The target is an HTH LytTR-type domain-containing protein from Eubacteriales.

Target sequence: MGECKLLIKENEGILVCGNSTRVARIRVRDINYISCDNRIITIHTDGFQDSFYGKIGEVYNVLKGYGFEYVNESEIVNIMKIRKMHTNYVVLHEETELICSKTCKHRVRELMWN

Starting minibinder sequence: NSPSEAEKEQFRNVIDELIAILIEMIEEGSSKEQLKKFAEFIKSMREDYGPNYEEFLKEQRERLEKLKKEINQ

Predicted structure:
Amino acid sequence: MGECKLLIKENEGILVCGNSTRVARIRVRDINYISCDNRIITIHTDGFQDSFYGKIGEVYNVLKGYGFEYVNESEIVNIMKIRKMHTNYVVLHEETELICSKTCKHRVRELMWN
Amino acid sequence: NSPSEAEKEQFRNVIDELIAILIEMIEEGSSKEQLKKFAEFIKSMREDYGPNYEEFLKEQRERLEKLKKEINQ
Repeated sequence: MGECKLLIKENEGILVCGNSTRVARIRVRDINYISCDNRIITIHTDGFQDSFYGKIGEVYNVLKGYGFEYVNESEIVNIMKIRKMHTNYVVLHEETELICSKTCKHRVRELMWN
Repeated sequence: NSPSEAEKEQFRNVIDELIAILIEMIEEGSSKEQLKKFAEFIKSMREDYGPNYEEFLKEQRERLEKLKKEINQ
């Protein structure tokens, strides 16, 4: 099972994910957060999820210029989707709660204020 | 081990879809930088998954040429 390769189609804000068997196109503005569990990457949107084998660091490298940042070692959040930030977690507009680790708090707070 | 016919077809379909996306980008007037990045993405897909298929195709071509020599004897 091959890892998905990732690229942003910049004019449209589309994330393209592909491997030897499939291609997926996901609108970046629809992404709420990304999670990684046992090397399975899941991209979470409001009514749909896409999962593929991959490395969360590659997802971060592709998305970091689009307002995405780590909240912990296994999850990346779309900053524009955060409704509220608490001491140890964030709440998204669709009500998902994500733990926000000590090492990630400063950067997430900084991005929310700018 | 050699890929099955189904696996070759799946990979061809992936590459065909990626090429269709590149054509869309050209029609939409994407910058030369974006076109180059996407073309490199397609090339990377072929390099990572395609060498087994290309090597298989090379072997098949060599075998056919050998057979044609034998037939013409």

All structures here are predicted, and all effects on binding are computed from them rather than measured.

The first mutant carries S30->E and F41->M in the binder, and the predicted effect is positive. Loop residue S30 only grazes target N11, whereas E30 lies against target K9, E10 and N11 and hydrogen-bonds to the backbone of the latter two. On helix 2, M41 keeps the phenylalanine's contacts with target K5 and L7 but gives up L6 and V16. The new hydrogen bonds may outweigh both the like charge near target E10 and that residue's lost salt bridge with binder K37, though neither mutation is tested alone. This mutant becomes the parent, the best design so far, on which further mutations are made and judged.

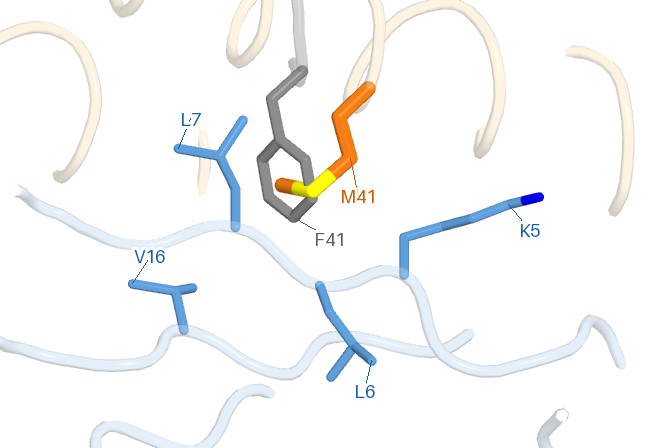
F41->M beside target K5, L6, L7 and V16, with the old side chain gray, the new one orange and target residues blue. Throughout, dashed lines are the polar contacts of just the one model drawn; some don't hold up in repeat predictions, and the text doesn't count them.

F38->L with S44->L, both on helix 2, is predicted to destabilize the complex greatly. In the parent, F38 rests on target L7 and V16, and S44 just brushes target K5. The mutant cannot be placed reliably, so poorer hydrophobic coverage or crowding near the lysine are only guesses. The parent stays.

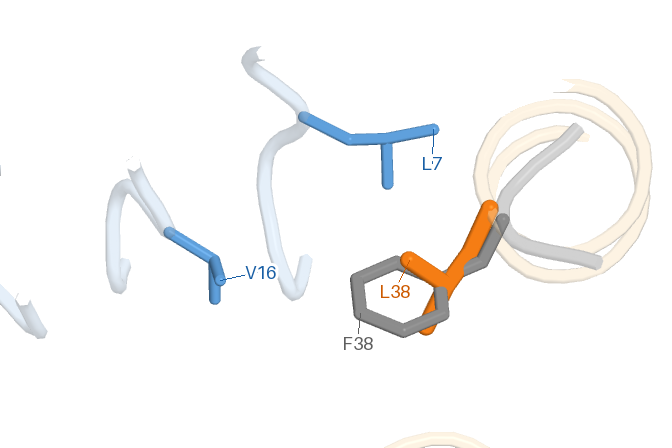
F38->L laid onto the parent's pose, with target L7 and V16.

Next come K8->I on helix 1 and Y49->K in a loop, which together are predicted to stabilize the complex. Binder position 8 makes no lasting target contact before or after, and K49 gives up the tyrosine's packing against target S20. The contacts do not explain the gain. Both mutations are carried forward.

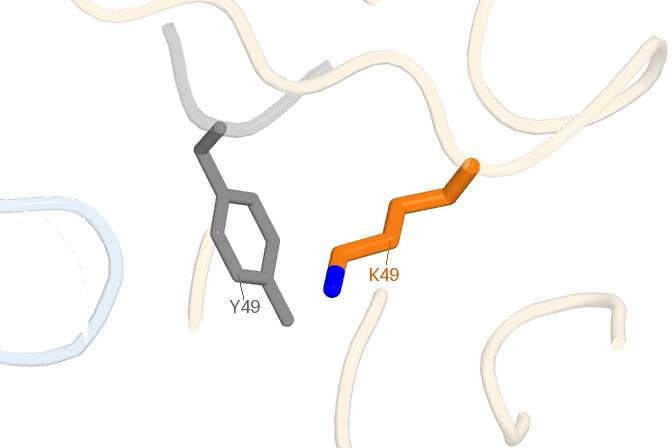
Y49->K, with the old binder laid onto the new pose and no target residue close enough to draw.

For L18->W with Q34->L, the predicted effect is strongly negative. The parent's L18, on helix 1, touches target V23, while Q34, on helix 2, meets target L7 and E10 and hydrogen-bonds to the backbone of target I8. Tryptophan may be too bulky, and a leucine side chain cannot make that bond, but without a trustworthy model of the mutant either could be responsible. Both are dropped.

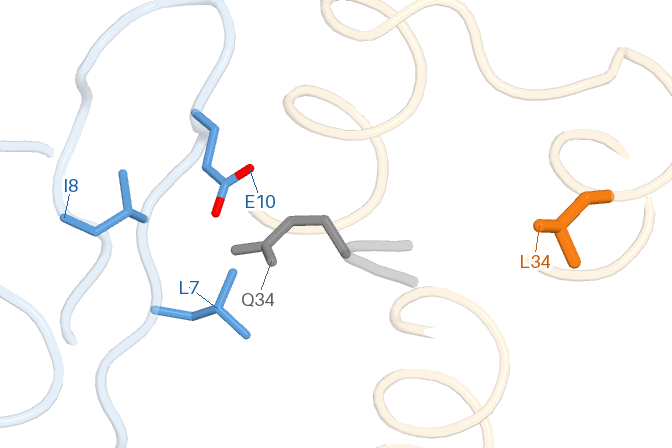
Q34->L overlaid on the parent's pose, with target L7, I8 and E10.

E5->L alone, on helix 1, is predicted to destabilize the complex severely. The binder's E5 has no persistent contact with the target, yet the mutant has no dependable binding position. Contacts offer no explanation, and the glutamate is kept.

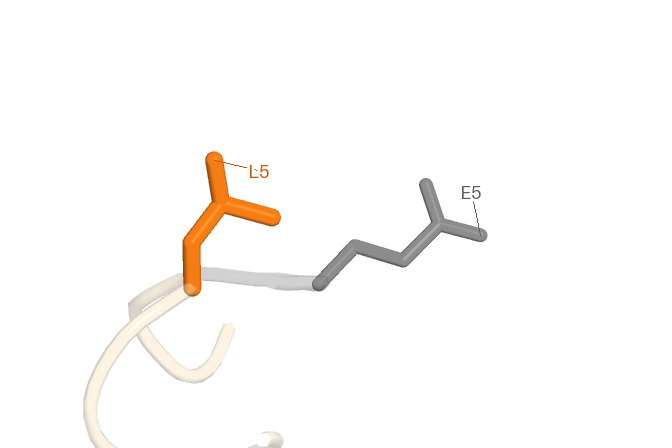
E5->L on the parent's pose, with no target residue within drawing range.

Combining F38->M and S44->A has a positive predicted effect. M38 holds on to target L7 but releases V16, and A44 packs against target K5, which serine hardly reached. Elsewhere, binder M25 gains contact with target L7, and binder D48 forms a salt bridge with target K5. A flexible methionine and a small, helix-favoring alanine may fit where the two leucines did not, although their contributions cannot be separated. This is the new parent.

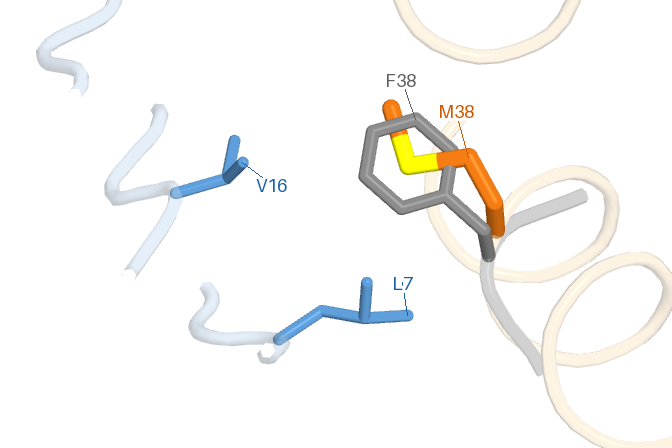
F38->M with target L7 and V16.

The mutation D48->E on helix 2 is predicted to be strongly destabilizing. D48 pairs with target K5, and the glutamate version yields no reliable arrangement of the complex. Since the charge is unchanged, side-chain length or local conformation presumably matters. D48 remains.

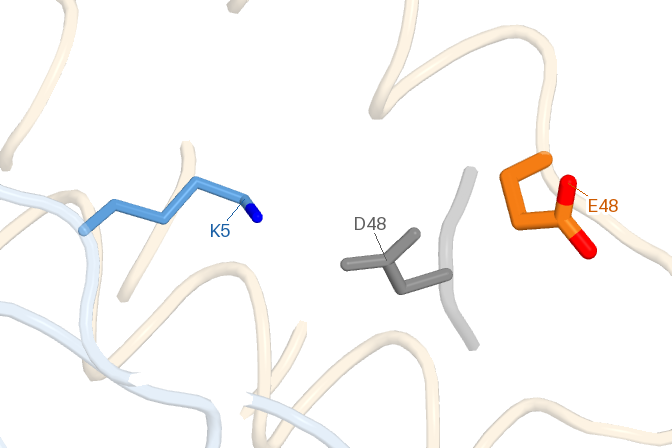
D48->E superimposed on the parent's pose, with target K5.

On helix 1, Q10->S with E28->H gives a large negative predicted effect. Q10 lies against target T21, while the shorter serine only skims S20 and T21. H28 hydrogen-bonds to target E12 but forfeits the glutamate's salt bridge with target K9, and binder E24 now sits near the like charge of target E12. The lost ion pair and thinner packing are plausible causes. Neither mutation is kept.

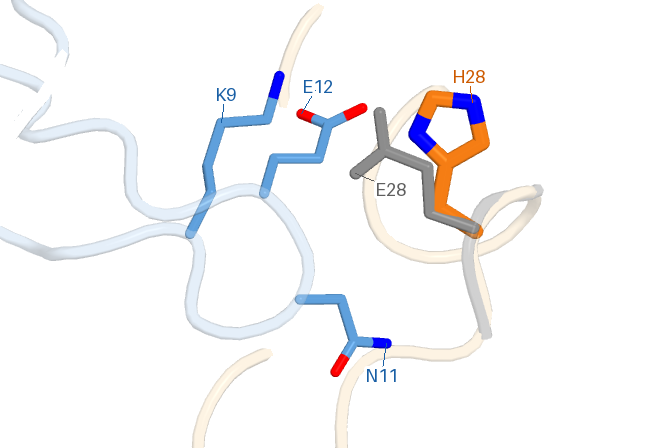
E28->H with target K9, N11 and E12.

M45->S is predicted to destabilize the complex sharply. From helix 2, M45 spans target K5, G18 and N19. The mutant cannot be positioned with confidence, and a small polar serine probably leaves this surface uncovered. The parent is unchanged.

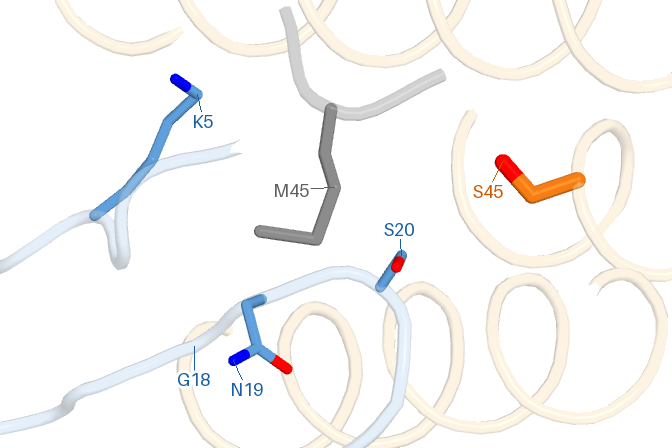
M45->S on the parent's pose, with target K5, G18, N19 and S20.

When E5->L accompanies M45->I, the predicted effect is again strongly negative. No dependable model shows whether isoleucine can replace the methionine against target K5, G18 and N19. Because E5->L was very unfavorable by itself, this discarded mutant says little about I45.

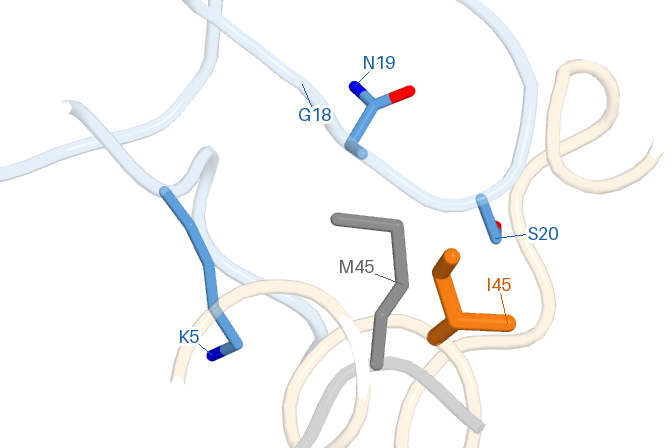
M45->I laid onto the parent's pose, with target K5, G18, N19 and S20.

Pairing K43->I with M45->I is also predicted to destabilize the complex greatly. Binder K43, on helix 2, has no regular partner on the target, and the mutant's placement is too uncertain to show what becomes of the packing at position 45. Either mutation, or their combination, could be at fault, and neither is retained.

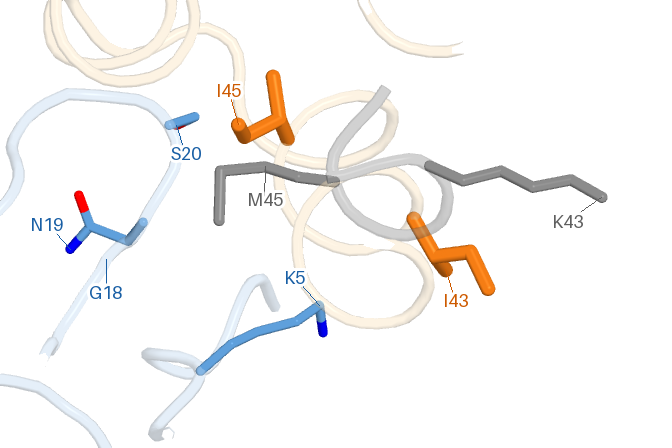
M45->I and K43->I on the parent's pose, with target K5, G18, N19 and S20.

With M45->I and N52->D, the predicted effect is roughly neutral. I45 keeps the contacts with target K5, G18 and N19 and adds S20, while position 52, on helix 3, stays out of the interface. Binder Q10 gains a hydrogen bond to the backbone of target T21, and binder V14 and K49 engage target S20, but binder D48 loses its salt bridge with target K5. These changes may cancel. Isoleucine can evidently be accommodated in the model, but the parent stays.

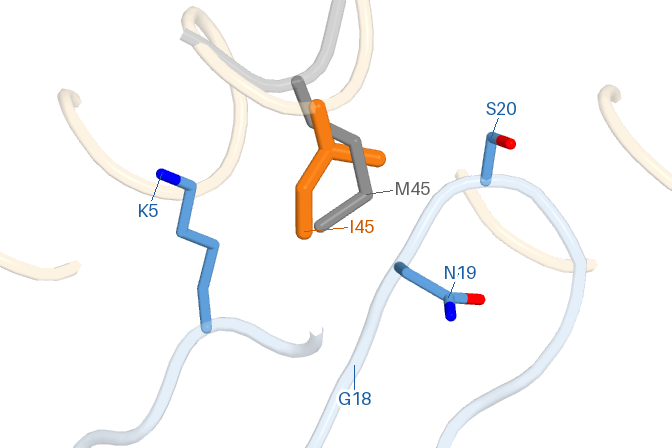
M45->I with target K5, G18, N19 and S20.

E54->D, on helix 3, is predicted to stabilize the complex. Neither acid makes a sustained contact with the target, so the interface contacts leave this gain unexplained. D54 passes into the parent.

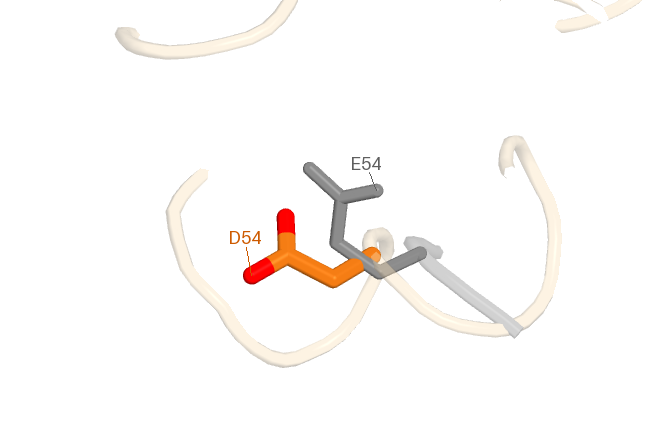
E54->D, with no target residue near enough to show.

The helix 1 pair L18->I and E28->M has a strongly negative predicted effect. In the parent, L18 meets target V23 and E28 pairs with target K9, while the mutant has no reliable placement. As with histidine at position 28, losing the acid may be costly, but both mutants carry a second mutation, and here the branched isoleucine could fit the helix poorly. The pair is rejected.

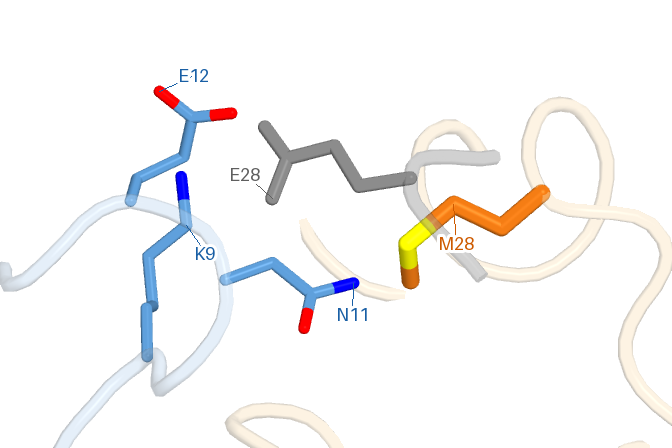
E28->M overlaid on the parent's pose, with target K9, N11 and E12.

Q10->R together with the reversion M41->F is predicted to destabilize the complex severely. The parent's Q10 rests on target T21 and its M41 on target K5, but the mutant's contacts cannot be read with confidence. Both replacements are bulkier, so crowding is possible, although the starting design accommodated F41. The parent is retained.

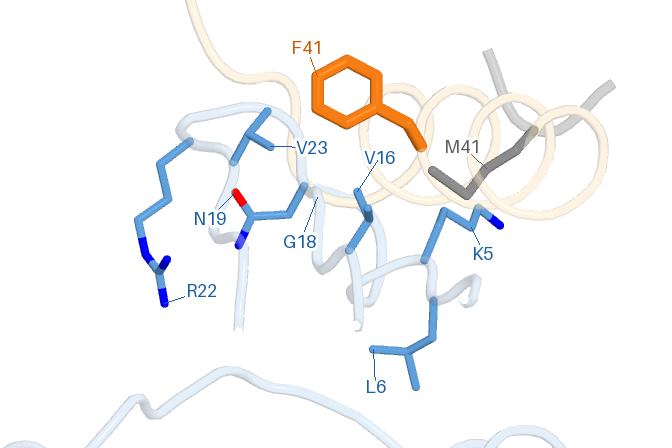
M41->F on the parent's pose, with target K5, L6, V16, G18, N19, R22 and V23.

For M45->I with R46->M, neighbors on helix 2, the predicted effect is positive. I45 again adds target S20 to K5, G18 and N19. As before, binder Q10 bonds to the backbone of target T21, binder V14 reaches target S20, and binder D48 loses its salt bridge. Position 46 makes no steady contact as either residue. Since similar contacts accompanied a neutral outcome earlier, R46->M may contribute indirectly, but no mutant isolates it. Both mutations are kept.

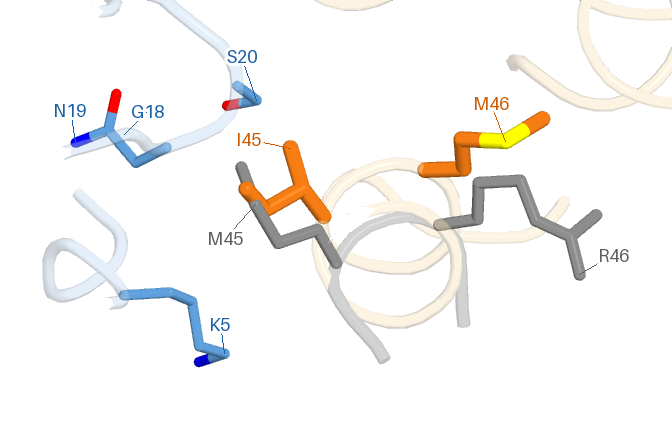
M45->I and R46->M with target K5, G18, N19 and S20.

This mutant is the best design overall, with a predicted complex that is confidently modelled and far more favorable than the starting one. It carries K8->I, S30->E, F38->M, F41->M, S44->A, M45->I, R46->M, Y49->K and E54->D.

Final sequence: NSPSEAEIEQFRNVIDELIAILIEMIEEGESKEQLKKMAEMIKAIMEDKGPNYDEFLKEQRERLEKLKKEINQ

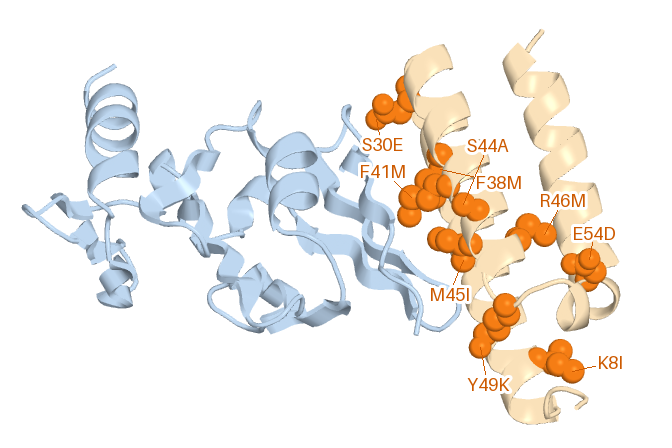
The whole final complex, with the target pale blue, the binder pale orange and side chains that differ from the start as orange spheres.

The predictions favor a binder that lays two helices across the target's strands and adjoining loops. Nonpolar side chains carry the center: binder V14 and L18 on target V23, binder I21 on target V16, and binder M25 and M38 on target L7. Near target K5, the favored design has methionine at binder position 41, a small residue at 44 and a substantial hydrophobe, methionine or isoleucine, at 45.

Polar groups complete the modelled interface. The binder acids E17, E24 and E28 complement the basic patch of target K9 and R25, while binder Q10, E30 and Q34 hydrogen-bond to the target backbone.

The predictions disfavor serine at binder position 45, leucine at 5 and glutamate at 48, even though the D48 salt bridge itself proves dispensable. Less certainly, because these mutations came in pairs, they argue against removing the acid at 28, replacing Q10, L18 or Q34, or putting leucines at 38 and 44. Positions outside the interface also deserve care, since mutations there move the predicted stability in both directions.